# A minibinder meets arsenate reductase

Let's begin with a cysteine. It sat in a loop of our target, bacterial arsenate reductase, just after a proline and a threonine and just before a helix, with charged side chains nearby. Facing that patch was a helical minibinder of 89 residues. Every structure and every effect on binding described here came from a prediction model, with no laboratory test behind it.

Here is the target: MAKITIYHKPTCSTCREAIGLLKDSGESFTAINYYEQPFDKKRLKALLNKAGLSPKDVLRTKEDVYKELGLAKKTLTDDELIELMVKHPDLIQRPLVEKGDEAILARPAESIKKLL

And here is the starting binder: SREREIRRDVENLRALVWVMKQPGSVVDKIEMAEFVRRETKSEELKRFLDWVAEEGEESMEMSKAAERKVIRELVVEVKKQLGRVERLQ

A model of the two together, with the target as the first chain:
Amino acid sequence: MAKITIYHKPTCSTCREAIGLLKDSGESFTAINYYEQPFDKKRLKALLNKAGLSPKDVLRTKEDVYKELGLAKKTLTDDELIELMVKHPDLIQRPLVEKGDEAILARPAESIKKLL
Amino acid sequence: SREREIRRDVENLRALVWVMKQPGSVVDKIEMAEFVRRETKSEELKRFLDWVAEEGEESMEMSKAAERKVIRELVVEVKKQLGRVERLQ
């Protein structure tokens, strides 16, 4: 059976909630703090493709770094967005969860049940 | 049960205290406070967390004095809820 991997940030309430649901399910899973084990461009792109999401779909626009970089006034390609997200992980919406050939953005956290 | 609800509130408040003490994103602090507010069934705690949200409003950097005040009040609230649990035992 394919193993579940959740990419999370420890201070994120939705991540905490999703991890709780995984623990309650009894499923085996790996939790990766992507601030300690960072994405590279290839892995982030592959994960988003697996989830059927564009980089824009997972862009956190409320973060200070989004404002500091002036991203609201720029037109960026998907590759440019992914490069910025790798450099500035605060820009990445979380948690991202994968199981085999499936992946999702678990927002709301309850959507993680689709992988169970 | 009322005890289970209070224990959940304690756990969530402790997580909020921990998040508030971390360096970094004010967005995470605000979202954690909103999560705790949604999860509690206590109207008293909801009103307390409304005050917390006002002190941490995203539009401006929260002053360090305001942040320390919020942390102190959260710690007091955790102790209050723990006392309630102990009295139910």

The cysteine was target C12. Binder helix 1 lay against its neighbours, target P10 and T11, while binder helix 2 stretched from target K62 and E63 across to S13 and E17. A script made each substitution in the best design so far, which I'll call the template. Only an improvement replaced the template.

## 1. Design A15K

The A15K variant brought a large loss in predicted affinity. The alanine, on binder helix 1, had only grazed target R16, and with lysine the binder could not be placed reliably. A positive side chain beside an arginine invites repulsion, which was the likely trouble.

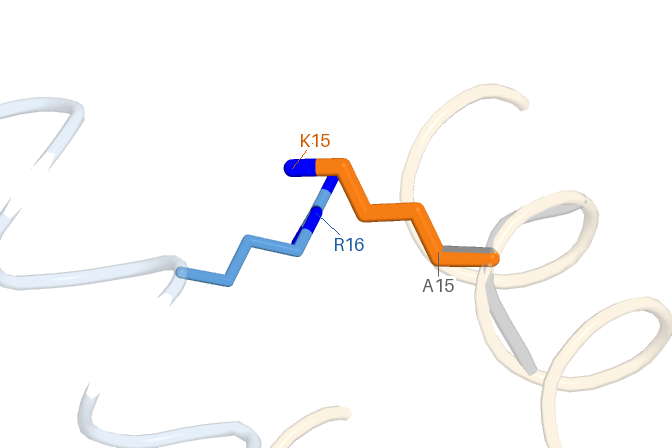
A15K is laid onto the earlier pose, with the old side chain in gray, the new one in orange and target R16 in blue. Each close-up shows one of several predicted models, with close polar atoms joined by dashes; the discussion ignores those that don't recur across predictions.

## 2. Design W18N

So here was the deal with W18N: it was predicted to bind far worse. The tryptophan on binder helix 1 had rested against target P10 and T11, whereas asparagine gave no dependable complex. Aromatic rings stack well on proline, and a small amide presumably could not replace that broad surface.

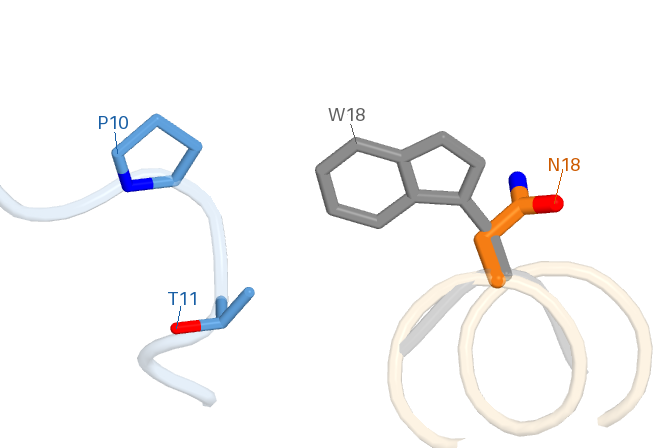
W18N is overlaid on the earlier pose beside target P10 and T11.

## 3. Design A15M

For A15M, the computed binding call was an improvement on the template. Where alanine had scarcely reached target R16, methionine settled against it. Remember that arginine offers a hydrocarbon stem as well as a charge. A long, neutral side chain could plausibly use that surface without the repulsion lysine would face. M15 was carried forward in the new template.

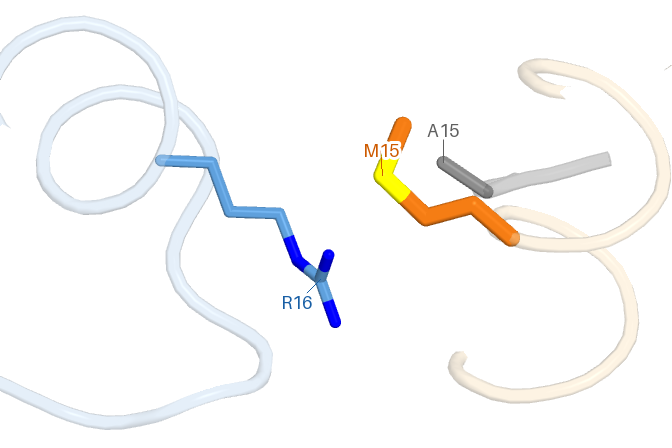
A15M appears next to target R16.

## 4. Design M32Q

With M32Q, predicted affinity fell steeply. In the template, this methionine on binder helix 2 leaned on target S13, and the glutamine variant found no convincing position. The two side chains are similar in length, so I suspect polarity: an amide is costly to shield from water unless it finds hydrogen-bond partners.

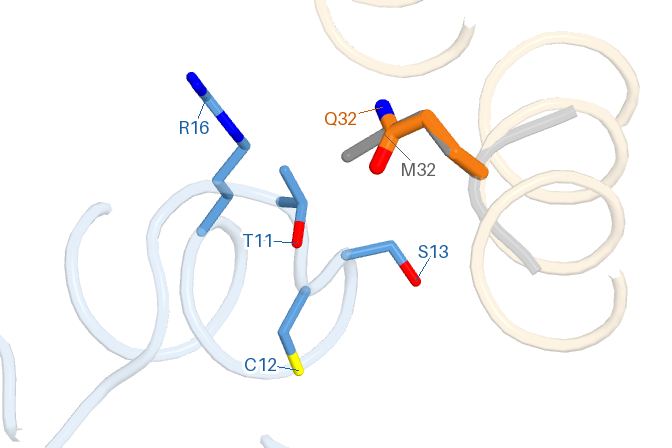
M32Q is laid onto the earlier pose among target T11, C12, S13 and R16.

## 5. Design L45M

The story with L45M was that the model had it binding worse. Neither leucine nor methionine at this position on binder helix 3 kept up any contact with the target, so the interface did not explain the result. The binder's own packing may have been disturbed.

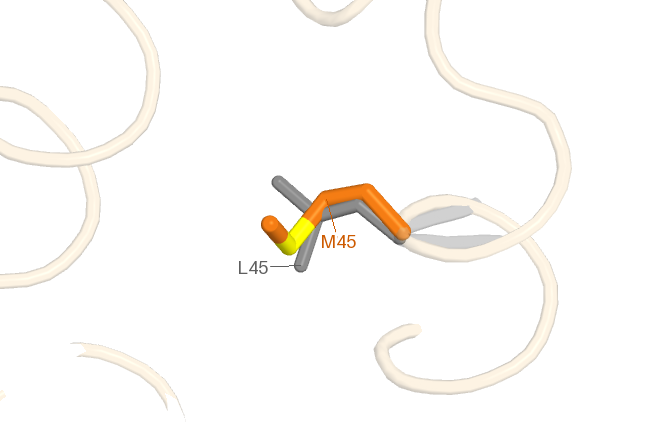
L45M is shown with no target residue near enough to draw.

## 6. Design W18Q

For W18Q, the prediction was much weaker binding than the template's. Tryptophan's fit against target P10 and T11 gave way to a complex too uncertain to read. Glutamine reaches one carbon farther than asparagine, but extra reach apparently did not make up for the missing rings.

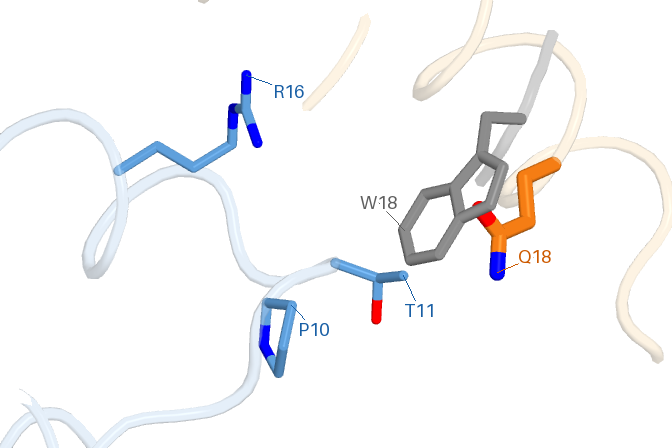
W18Q is seen with target P10, T11 and R16.

## 7. Design F35I

The F35I variant led to a large drop in computed affinity. Phenylalanine, on binder helix 2, had lain across target S13 and E17, and with isoleucine no trustworthy arrangement emerged. Isoleucine is still hydrophobic, but it branches right beside the backbone, a shape that may have fitted poorly between the two helices.

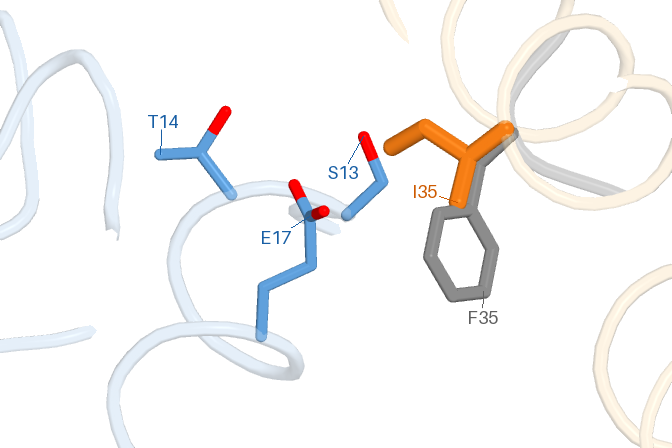
F35I is superimposed on the earlier pose near target S13, T14 and E17.

## 8. Design W18L

Here was how W18L turned out: it was expected to bind far worse. Without the tryptophan against target P10 and T11, the binder's placement again became doubtful. Since leucine is nonpolar, this suggested that hydrophobicity alone was insufficient, and that the size or flatness of the rings mattered.

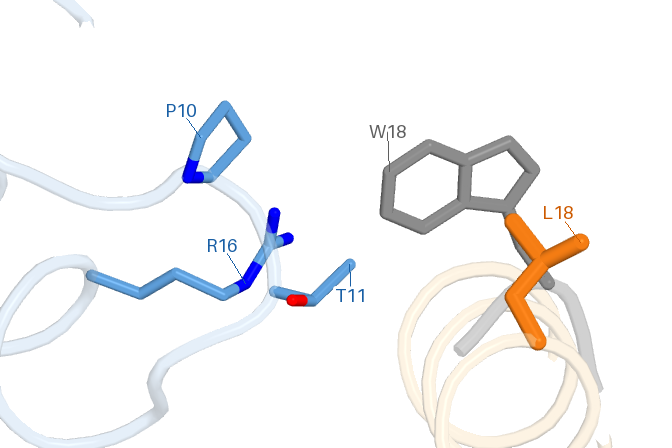
W18L appears alongside target P10, T11 and R16.

## 9. Design F35L

On F35L, the predicted binding call was about level with the template. Leucine sat against target S13 and E17, as phenylalanine had. Elsewhere, binder M32 picked up contact with target T11, and binder R38 formed a salt bridge with target E17, for no net benefit.

An aromatic ring therefore seemed dispensable here. Leucine branches farther from the backbone than isoleucine and suits helices better, which could explain their different fates. The template kept F35.

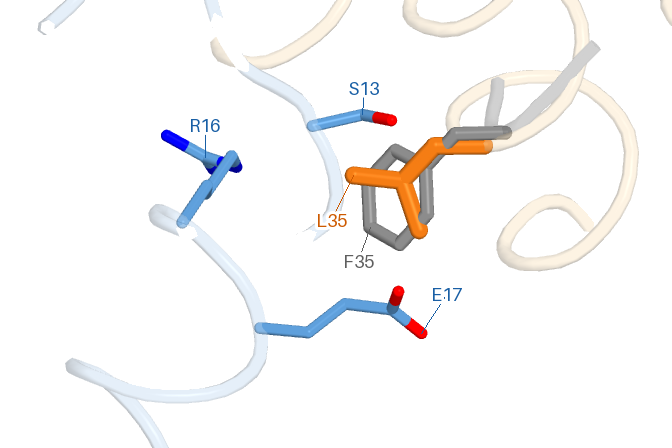
F35L is drawn with target S13, R16 and E17.

## 10. Design F35E

F35E produced a heavy loss of predicted affinity. Phenylalanine had covered target S13 and E17, while glutamate left the docking unresolved. The substitution probably did double harm, removing nonpolar surface and bringing a negative charge up to the target's own glutamate.

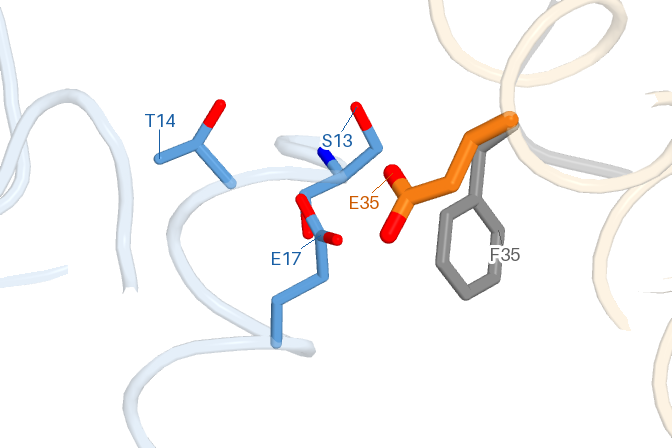
F35E is laid onto the earlier pose beside target S13, T14 and E17.

## 11. Design S25N

The deal with S25N was that it bound far worse in the model. This serine, in the loop between binder helices 1 and 2, had hydrogen-bonded to target E63. Asparagine can donate hydrogen bonds too, yet it yielded no reliable complex. Perhaps the geometry called for serine's short reach.

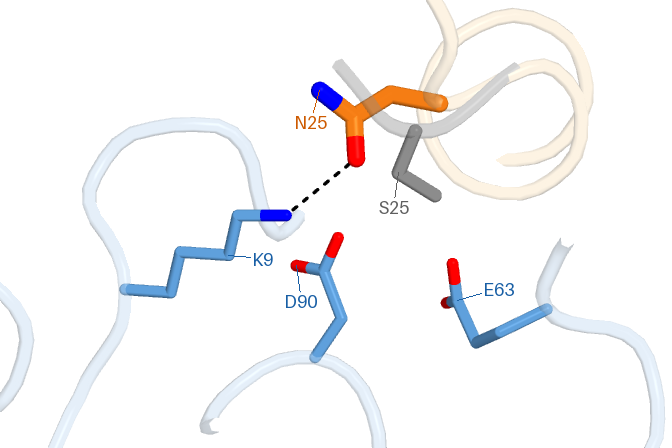
S25N is shown among target K9, E63 and D90.

## 12. Design D28T

For D28T, computed binding was greatly weakened relative to the template. Consider what this aspartate on binder helix 2 had been doing. It formed salt bridges with target K9, R60 and R94, and it both touched and hydrogen-bonded to target T11, despite the like charge of target E63 nearby.

With threonine, the model could not settle on a placement. A neutral hydroxyl was presumably a poor substitute for a carboxylate in so positive a pocket.

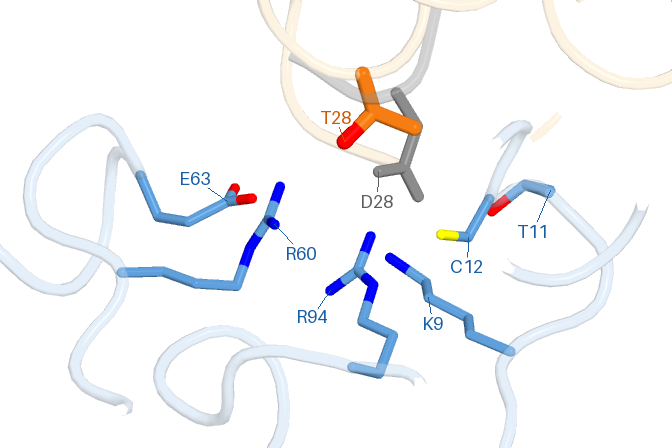
D28T is overlaid on the earlier pose with target K9, T11, C12, R60, E63 and R94.

## 13. Design E31R

The E31R variant sent predicted affinity sharply down. This glutamate on binder helix 2 had bridged to target R60 in the starting design, though in the template it only brushed target S13, R60 and R107. Arginine left no credible bound arrangement. Charges act at a distance, so the target's arginines may well have repelled it.

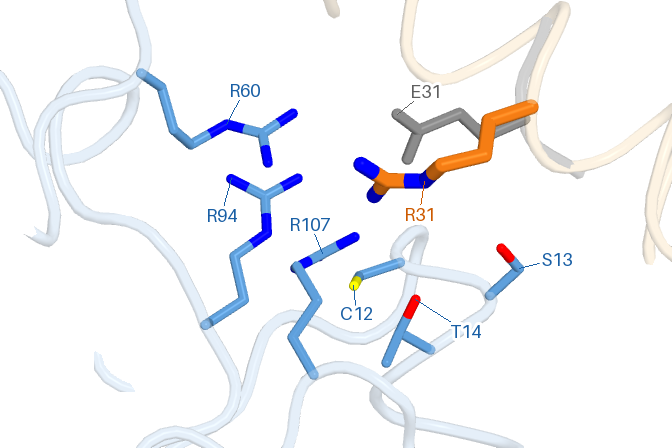
E31R is placed on the earlier pose near target residues including S13, R60, R94 and R107.

## 14. Design E31S

And the story with E31S? It was predicted to bind far worse. Glutamate had skirted target S13, R60 and R107, and serine left the binder's position uncertain. Serine adds neither bulk nor positive charge, so losing the acid seemed damaging in itself.

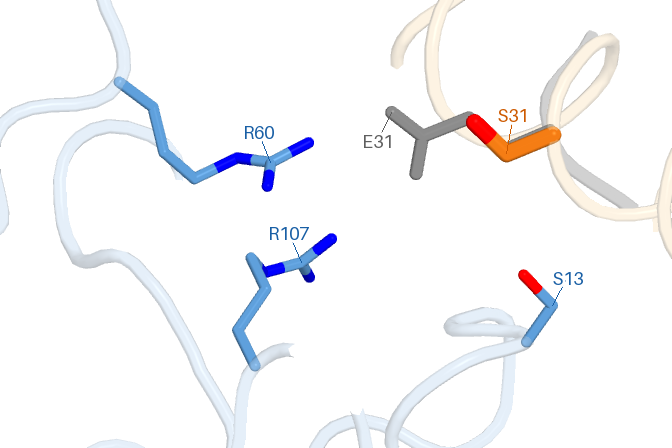
E31S is laid onto the earlier pose beside target S13, R60 and R107.

## 15. Design E31M

The model's call on E31M was far weaker binding than the template's. Glutamate's light contacts with target S13, R60 and R107 were replaced by nothing dependable. Methionine has comparable length and sits comfortably in helices, so the missing negative charge was the simplest explanation for all the substitutions here.

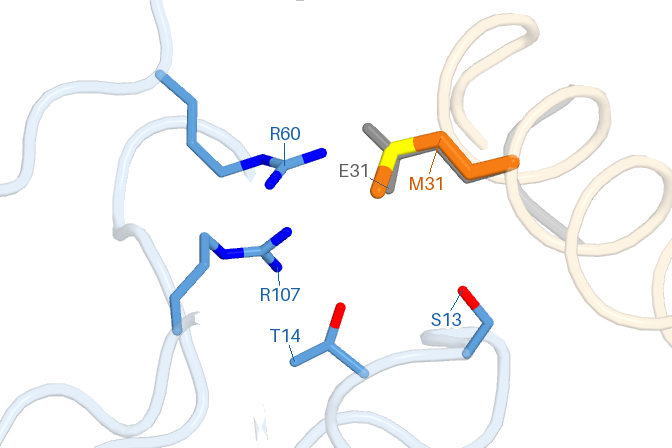
E31M is superimposed on the earlier pose with target S13, T14, R60 and R107.

## 16. Design S25Y

S25Y came with a large loss in modelled affinity. Serine had offered its hydroxyl to target E63, and the tyrosine variant could not be docked with any assurance. Tyrosine carries its hydroxyl beyond a bulky ring, so, like asparagine, it may have been too big for this loop position.

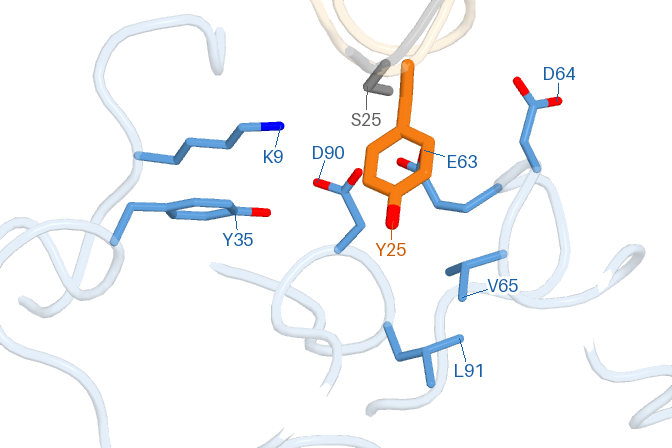
S25Y is overlaid on the earlier pose among target residues including K9, E63, D64 and D90.

## 17. Design V27N

So here was the deal with V27N: it was computed to bind far worse. Valine, on binder helix 2, had nestled against target K62 and E63, whereas asparagine just skimmed K62. Those charged residues have hydrocarbon stems, which probably suited valine better.

Meanwhile, binder K64 gained a salt bridge to target D64, and binder D28 was no longer close to the like charge of target E63. Both changes sound helpful, but they evidently did not compensate.

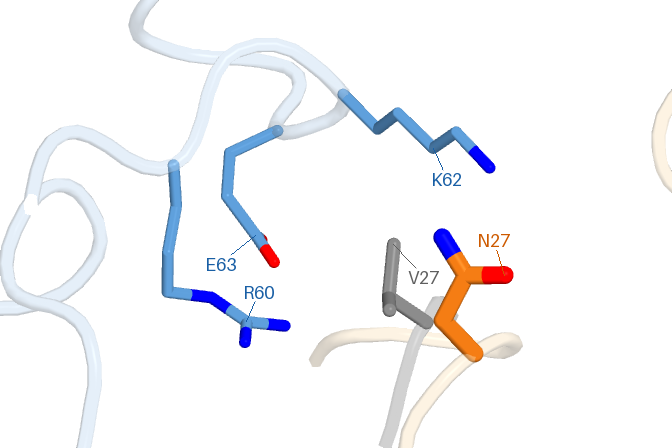
V27N is seen beside target R60, K62 and E63.

## 18. Design E73R

For E73R, predicted binding was greatly improved relative to the template. Neither glutamate nor arginine at this position on binder helix 4 held a lasting contact with the target. The differences appeared elsewhere: binder E31 formed a salt bridge with target R107, binder K64 formed one with target D64, and binder E67 came near that same aspartate, an unfavorable pairing of like charges.

The effect was presumably indirect, perhaps through the binder's overall charge or the seating of its helices, but the contacts did not reveal how. Notice that the K64 bridge had also appeared with V27N, so it was no guarantee of a gain. R73 joined M15 in the template.

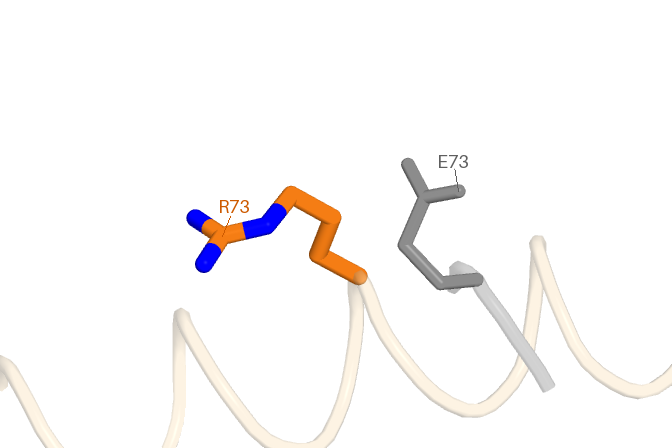
E73R is shown with the old binder laid onto the new pose and no target residue close enough to draw.

## 19. Design M32Q

M32Q, now made in the template carrying R73, gave a large loss in predicted affinity. Methionine had still rested on target S13, and glutamine once more left the complex undefined. The apparent preference for a nonpolar side chain held in both backgrounds, and M32 stayed.

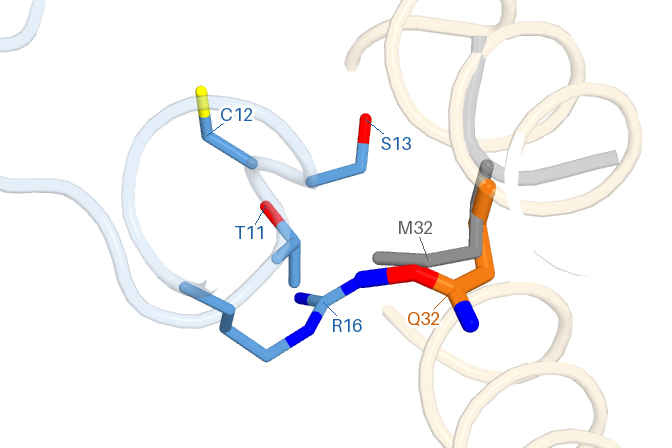
M32Q appears with target T11, C12, S13 and R16.

## What the target asked of a binder

The best design overall carried A15M and E73R. It was predicted to bind far better than the starting binder, and its interface was modelled with confidence.

Here is its sequence: SREREIRRDVENLRMLVWVMKQPGSVVDKIEMAEFVRRETKSEELKRFLDWVAEEGEESMEMSKAAERKVIRRLVVEVKKQLGRVERLQ

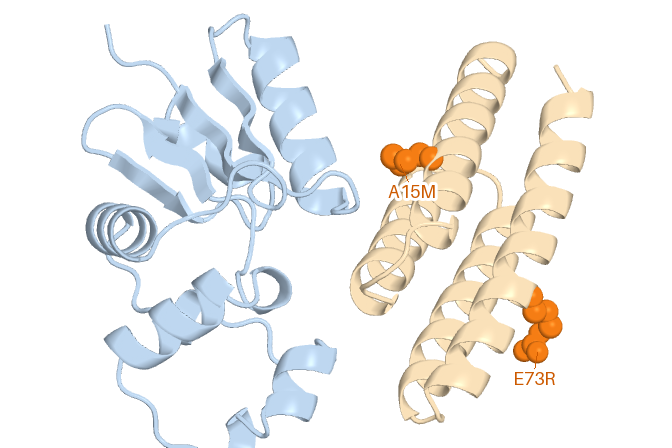
The whole final complex shows the target in pale blue and the binder in pale orange, with the A15M and E73R side chains as orange spheres.

So what did the predictions favor? First, they favored acids on binder helix 2 facing the target's positive charges: D28 among target K9, R60 and R94, and E31 reaching target R107. Every tested replacement of either acid fared badly, even when the original contacts looked faint.

Around those acids, they favored nonpolar side chains of particular shapes. Binder W18 supplied broad rings for target P10 and T11, with V19 and Q22, neither of them varied, also against that threonine. Binder M15 met target R16, M32 met target S13, and V27 met target K62 and E63. Binder position 35 accepted phenylalanine or leucine against target S13 and E17. In the binder's loop, the preference was for the small S25, hydrogen-bonded to target E63.

The predictions argued against amides at binder positions 18, 27 and 32, leucine at 18, isoleucine at 35 and larger side chains at 25. They also argued against adding a positive charge beside the target's arginines or a negative one beside its E17. Finally, positions outside the interface counted too: the predictions favored keeping binder L45 and placing arginine at 73, although neither made steady contact with the target.